Shaping a nanobody against a Veillonella phage repressor

The starting design is a nanobody that rests its CDR2 and CDR3 loops, with a little of CDR1, against a phage repressor protein from Veillonella, or possibly one domain of it. All structures and binding effects described here are computed, not measured. Residues are numbered sequentially along each chain, without an antibody numbering scheme.

Target: MDVQALKAKILSCGYNIVEFSDRVGIDRSTFYRRLDKDGNNFTIEEALRIKAVLSLTDSEAYSIFLSK

Starting design: QVQLQESGGGLVQAGGSLRLSCAASGHTLSIVVTGWFRQAPGKEREFVGAILSFSGRTSYADSVKDRFTISRDNAKNTVYLEMNNLKPEDTAVYYCAAIKGGRGSDSDESDYAYWGQGTQVTVSS

Here is the predicted structure of the unmutated complex.
Amino acid sequence: MDVQALKAKILSCGYNIVEFSDRVGIDRSTFYRRLDKDGNNFTIEEALRIKAVLSLTDSEAYSIFLSK
Amino acid sequence: QVQLQESGGGLVQAGGSLRLSCAASGHTLSIVVTGWFRQAPGKEREFVGAILSFSGRTSYADSVKDRFTISRDNAKNTVYLEMNNLKPEDTAVYYCAAIKGGRGSDSDESDYAYWGQGTQVTVSS
Repeated sequence: MDVQALKAKILSCGYNIVEFSDRVGIDRSTFYRRLDKDGNNFTIEEALRIKAVLSLTDSEAYSIFLSK
Repeated sequence: QVQLQESGGGLVQAGGSLRLSCAASGHTLSIVVTGWFRQAPGKEREFVGAILSFSGRTSYADSVKDRFTISRDNAKNTVYLEMNNLKPEDTAVYYCAAIKGGRGSDSDESDYAYWGQGTQVTVSS
């Protein structure tokens, strides 16, 4: 997945990581570990929550999570 | 789109309890925050409390803290407002509302995109 695009979208929506992790219901240390692993360890459920919280379109979600 | 419907309002004596329900339908997976607001006659609508869809974290206005509890039943797509130790000043129309995503303040009504029609709560002394 595109970790830099995800980070950029989070920040552009006005979140810091602590606030964002709370909104998606993912523990902060777990969220940081997901990002450090090039985002490859996000579960499908975690990705759907991120899509909902960031209001991603299907195209944006594809670009972030399913492109290489 | 999301539709919200409140229920459970009515007349209750001071010191009593009442539970309101907010049933959500439509694209409910897009709801990231559900909030409760109230409007007394002649007053501006005010924040009561909110619950985050994924973490379950709740927040409350100071005036209702320790008396009101918000909870959620995911199987029914329903959020509850349990009101205890009710006072005449709690008399209002109660609204549930939802944030569909994007960043916003849980207490700022302008950040809520979807609104129920409201349910009347009357607390007699």

In CDR2, the binder's F54 lies against the target's helical residues R23, V24, R49, A52 and V53. The binder's L52 rests on target D22 and R23, while its S55 and R57 make polar contacts with D22. In CDR3, the backbone of G102 hydrogen-bonds to target Y15, V53 and S55, and R103 and D106 form salt bridges with target E19 and R23, respectively. From CDR1, V32 meets target A52 and V53.

Every edit is made in the binder, and each candidate is compared with its parent, the best design so far.

Problem: Does the candidate with G to F at position 101 hold on to the target more tightly?

Solution: Seemingly not; its predicted grip loosens. This CDR3 glycine only grazes target A52, V53 and S55, and with phenylalanine no reliable pose emerges. The ring may lack room, or the loop may need glycine's flexibility.

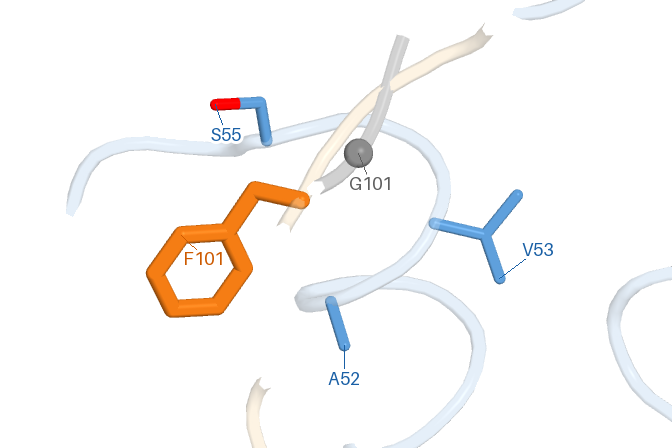
G to F at position 101 near target A52, V53 and S55, with the old side chain in gray, the new in orange and target residues in blue. Only one of the repeated predictions is pictured each time, with dashes for its possible hydrogen bonds; the discussion ignores those that don't recur across predictions.

Problem: Would the candidate with R to H at position 57 outcompete the parent for the target?

Solution: Plausibly not; they are predicted to be evenly matched. Histidine still leans on target D22 but loses arginine's salt bridge, which suggests that this charge pair adds little. The parent stays.

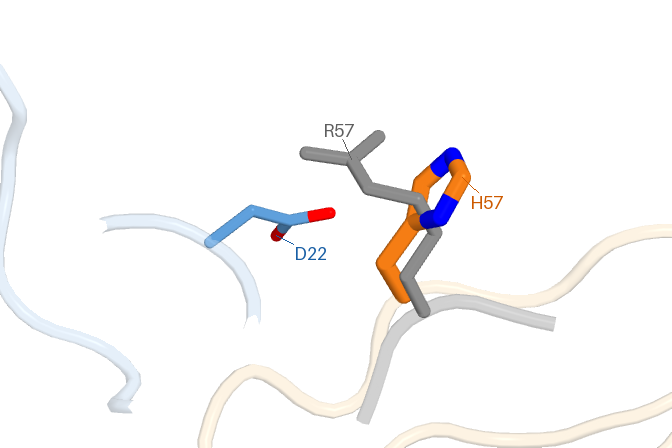
R to H at position 57, beside target D22.

Problem: After G to R at position 102, how well does this binder bind?

Solution: Probably about as well as before. Glycine's backbone hydrogen bonds to target Y15, V53 and S55 give way to glancing contact, and the contacts do not explain why this costs so little. The edit is not kept.

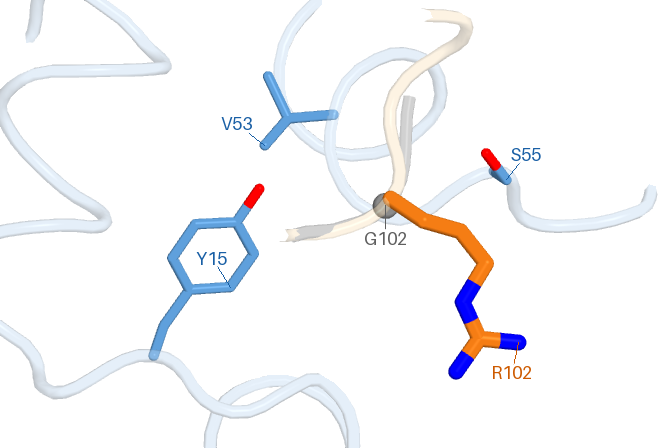
G to R at position 102, with target Y15, V53 and S55.

Problem: Is binding enhanced by L to R at position 52?

Solution: No, it is predicted to be diminished. Leucine lies against target D22 and R23, whereas the arginine candidate cannot be placed with confidence. Replacing a compact, nonpolar side chain with a long, charged one probably spoils that fit.

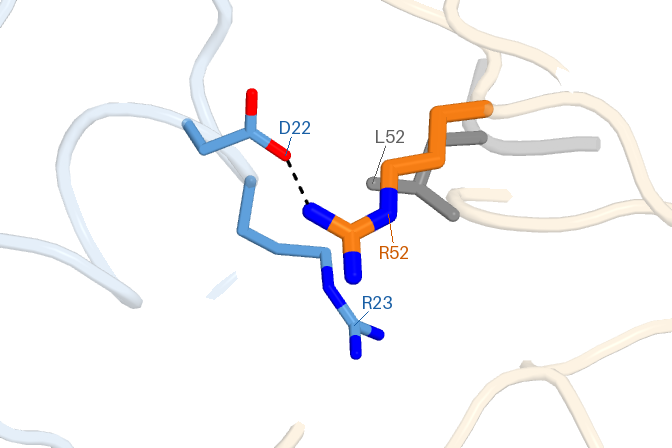
L to R at position 52, with target D22 and R23.

Problem: Does S to V at position 55 tend to improve or spoil binding?

Solution: It tends to spoil it in the prediction. The binder's serine hydrogen-bonds to both the side chain and backbone of target D22, and with valine the pose becomes uncertain. Valine lacks the hydroxyl, and its branch may crowd the site.

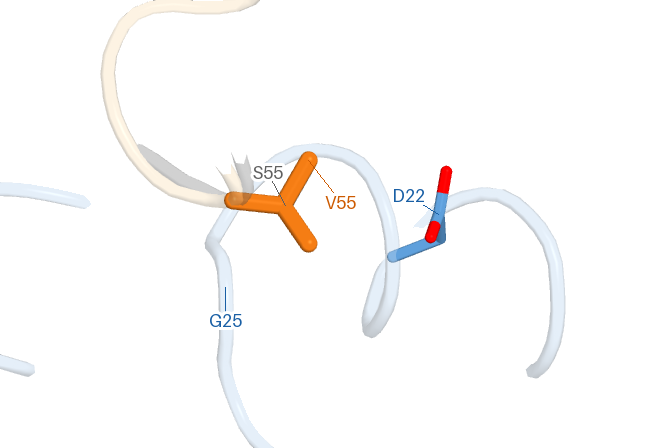
S to V at position 55, with target D22 and G25.

Problem: Does the candidate with F to R at position 54 and R to L at position 57 hold on more tightly?

Solution: Seemingly not; its predicted grip loosens greatly, and no dependable pose is found. The ring that covered target V24 and V53 becomes a positive charge near R23 and R49, while position 57 loses its salt bridge to target D22. Losing the ring is a plausible cause, but the edits are not separated.

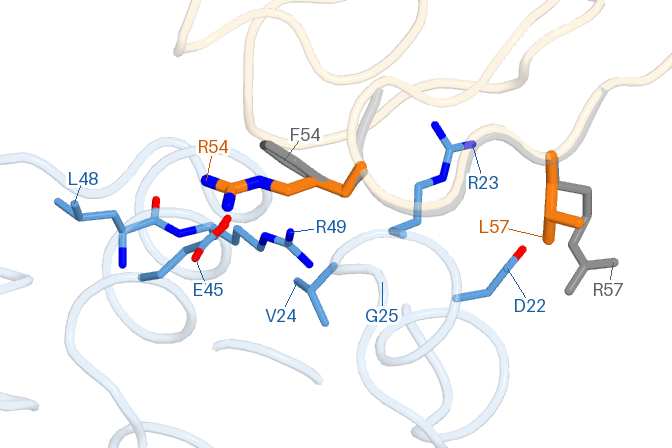
F to R at position 54 and R to L at position 57, laid onto the parent's pose, with target D22, R23, V24, G25, E45, L48 and R49.

Problem: Would the candidate with D to S at position 111 outcompete the parent?

Solution: Yes, the prediction says it plausibly would. Neither residue makes lasting contact with the target, so contacts do not explain the gain. Removing a negative charge might affect how CDR3 settles. This candidate becomes the parent.

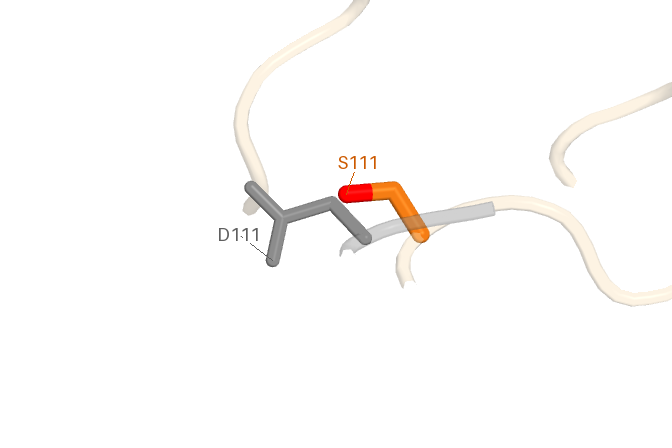
D to S at position 111, with no target residue close enough to draw.

Problem: After F to L at position 54 and G to N at position 102, how well does this binder bind?

Solution: Probably far less well than before. In the parent, F54 sits against target V24, R49 and V53, and G102 bonds through its backbone to target Y15, V53 and S55. The candidate has no trustworthy pose. Leucine may cover less surface than the ring, and asparagine may strain the loop, but either edit or both could be responsible.

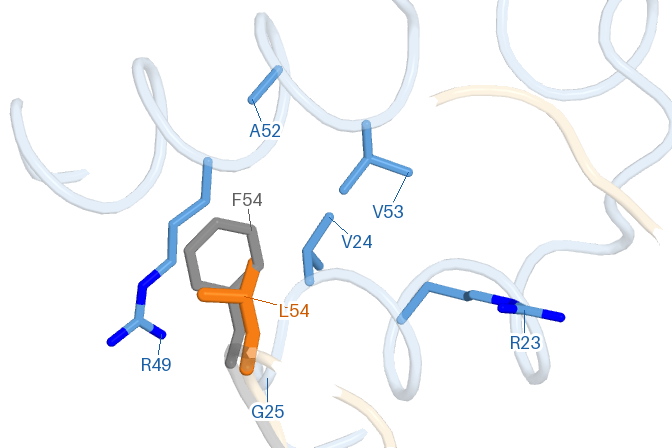
F to L at position 54, with target R23, V24, G25, R49, A52 and V53.

Problem: Is binding enhanced by D to E at position 106?

Solution: No, the computed binding is diminished. Both acids form a salt bridge with target R23, so the contacts leave the loss unexplained. Glutamate's extra length may fit the spacing between CDR3 and the helix less comfortably.

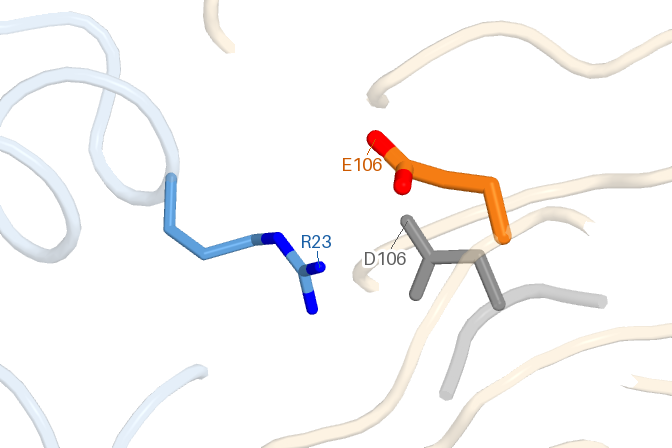
D to E at position 106, beside target R23.

Problem: Does G to Y at position 101 tend to improve or spoil binding?

Solution: It is predicted to spoil it. As with phenylalanine, glycine's light brush with target A52, V53 and S55 gives way to an uncertain pose. Adding a hydroxyl offers no rescue, consistent with aromatic bulk being unwelcome here.

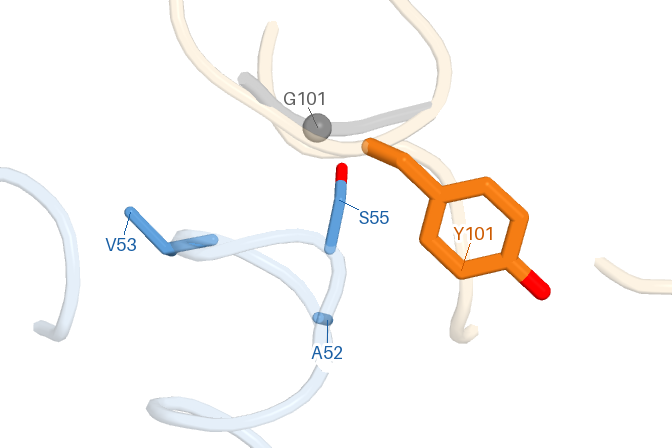
G to Y at position 101, with target A52, V53 and S55.

Problem: Does the candidate with S to T at position 53 and R to S at position 57 hold on more tightly?

Solution: Seemingly yes, as modelled. Position 53 in CDR2 makes no persistent target contact in either form, while position 57 trades its salt bridge with target D22 for a hydrogen bond. A short hydroxyl side chain may suit that aspartate, though threonine could also help shape the loop. Neither edit can claim the gain alone, and both pass into the new parent.

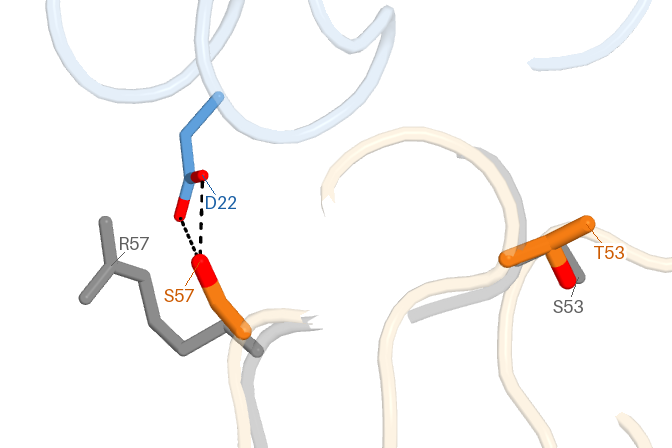
R to S at position 57 and S to T at position 53, with target D22.

Problem: Would the candidate with D to F at position 106 outcompete the parent?

Solution: No, it is predicted to lose by a wide margin. Phenylalanine rests against target R23 but cannot form aspartate's salt bridge, and a hydrogen bond gained from the binder's G104 backbone to R23 does not compensate. Taken with the glutamate result, this suggests that both charge and length matter.

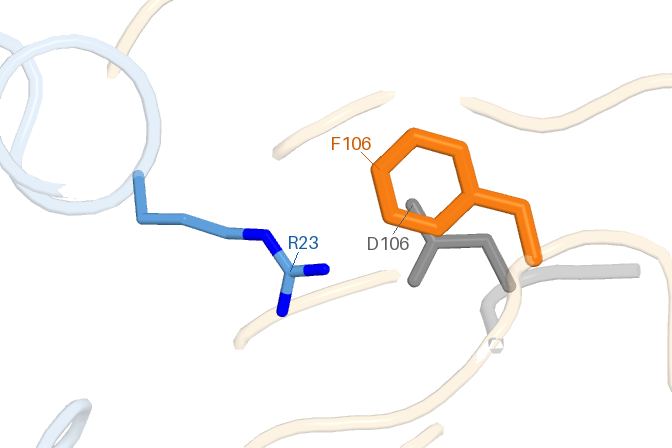
D to F at position 106, beside target R23.

Problem: After L to N at position 29 and L to Q at position 52, how well does this binder bind?

Solution: Probably less well than before. Position 29 in CDR1 merely skims target A52 either way. Glutamine at 52 hydrogen-bonds to target R23, which the binder's V33 now touches too, but leucine's contact with D22 is gone. The result fits a preference for a nonpolar residue at 52, although the edit at 29 may contribute.

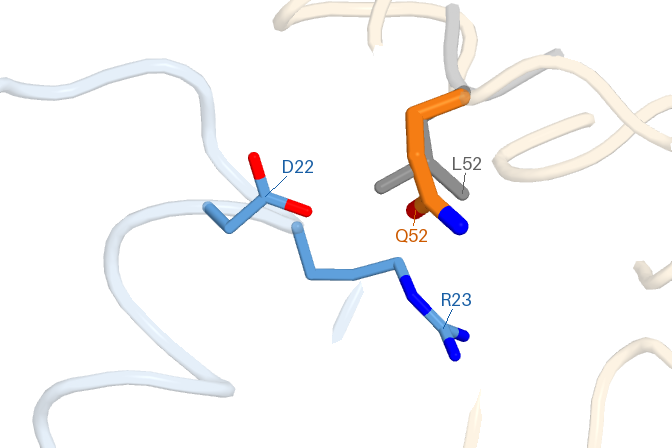
L to Q at position 52, with target D22 and R23.

Problem: Is binding enhanced by G to L at position 102?

Solution: No, it is predicted to be sharply diminished. Glycine's backbone hydrogen bonds to target V53 and S55 vanish, leaving leucine in faint contact with them and Y15. Arginine also lost these bonds without a clear penalty, though in an earlier parent, so their loss cannot be the whole explanation. Leucine's branched, nonpolar shape may be especially awkward here.

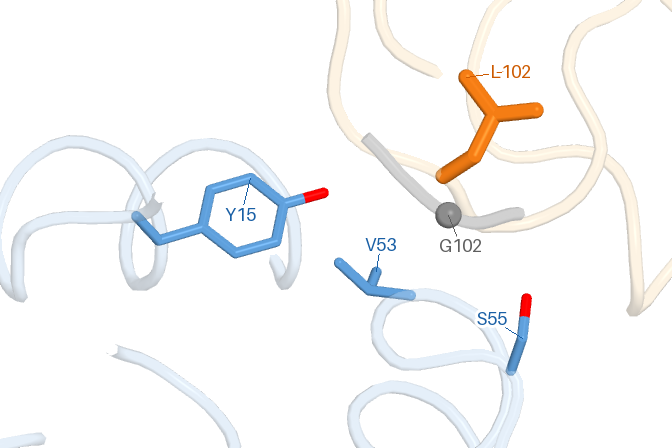
G to L at position 102, with target Y15, V53 and S55.

Problem: Do S to T at position 55 and S to R at position 57 tend to improve or spoil binding?

Solution: Together they are predicted to spoil it badly. Threonine keeps a hydroxyl yet loses serine's hydrogen bonds, only brushing target D22 and G25. Arginine restores the salt bridge to D22 in place of a hydrogen bond. Elsewhere, the binder's G104 backbone gains a bond to target R23, and its L52 loses contact with that residue. The blame cannot be divided, but threonine shares valine's branch, hinting that position 55 is cramped.

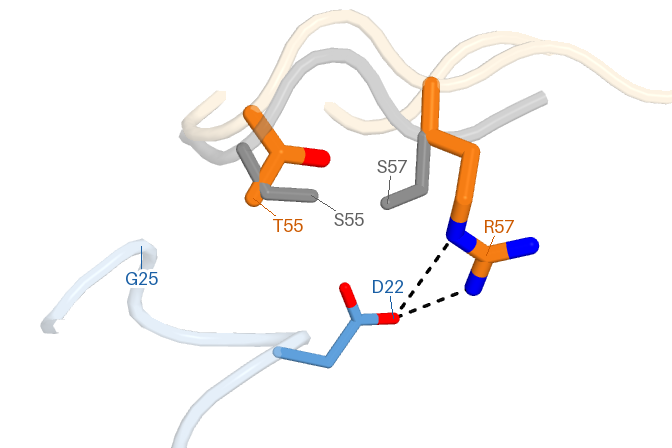
S to T at position 55 and S to R at position 57, with target D22 and G25.

Problem: Does the candidate with I to R at position 99 hold on more tightly?

Solution: Seemingly yes, and the predicted gain is large. This CDR3 isoleucine has no steady target contact, and arginine brings a positive charge near target R23, which would normally be unfavorable. Meanwhile, the binder's R103 gains a hydrogen bond to the backbone of target S12. The benefit may come from repositioning CDR3, but the contacts do not settle it. The edit is kept.

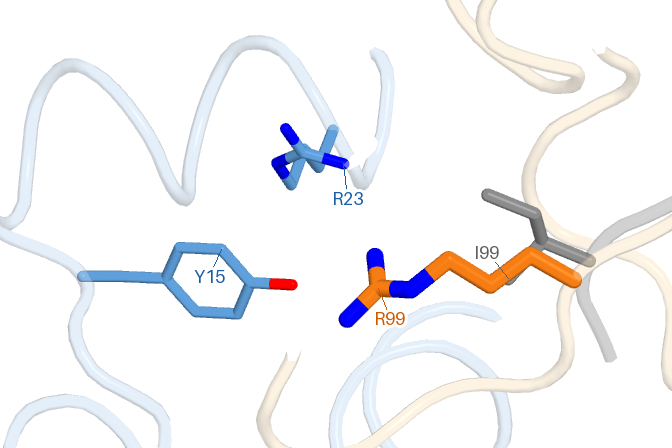
I to R at position 99, with target Y15 and R23.

This last candidate is the best overall, with a confidently modelled interface and far better predicted binding than the start. It carries S to T at position 53, R to S at position 57, I to R at position 99 and D to S at position 111.

Final design: QVQLQESGGGLVQAGGSLRLSCAASGHTLSIVVTGWFRQAPGKEREFVGAILTFSGSTSYADSVKDRFTISRDNAKNTVYLEMNNLKPEDTAVYYCAARKGGRGSDSDESSYAYWGQGTQVTVSS

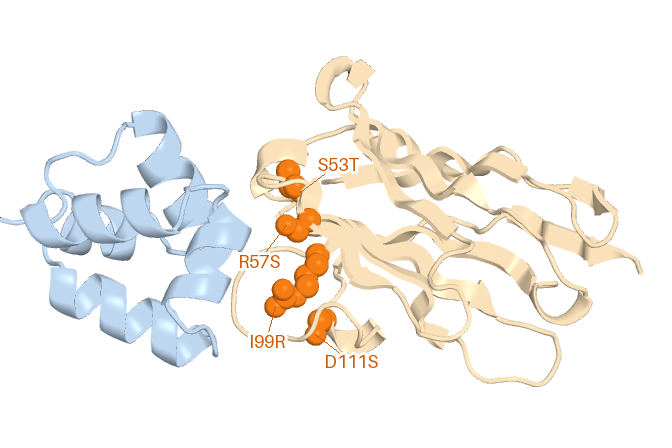
The whole final complex, with the target in pale blue, the binder in pale orange and side chains that differ from the start as orange spheres.

For this target, the predictions favor a nonpolar core in the binder: aromatic F54 over target R23, V24, R49 and V53, flanked by L52 against D22 and R23 and by V32 against A52 and V53. Target D22 appears best served by small hydroxyl side chains, especially unbranched serine at binder position 55. Serine at 57 also suits it, though that gain came together with threonine at 53.

In CDR3, the predictions favor a short acid at 106 for target R23, and glycine at 101 and 102, the latter bonding backbone to backbone with target V53. The binder's R103, never edited, reaches target S12 and C13. Arginine at 99 and serine at 111 help for reasons that may be indirect, so positions without steady contacts deserve attention too.

The predictions argue against aromatic rings at 101, leucine at 102, a longer acid or a ring at 106, arginine at 52 and valine at 55. With less certainty, because the edits came in pairs, they also discourage replacing F54, or using glutamine at 52 or threonine at 55.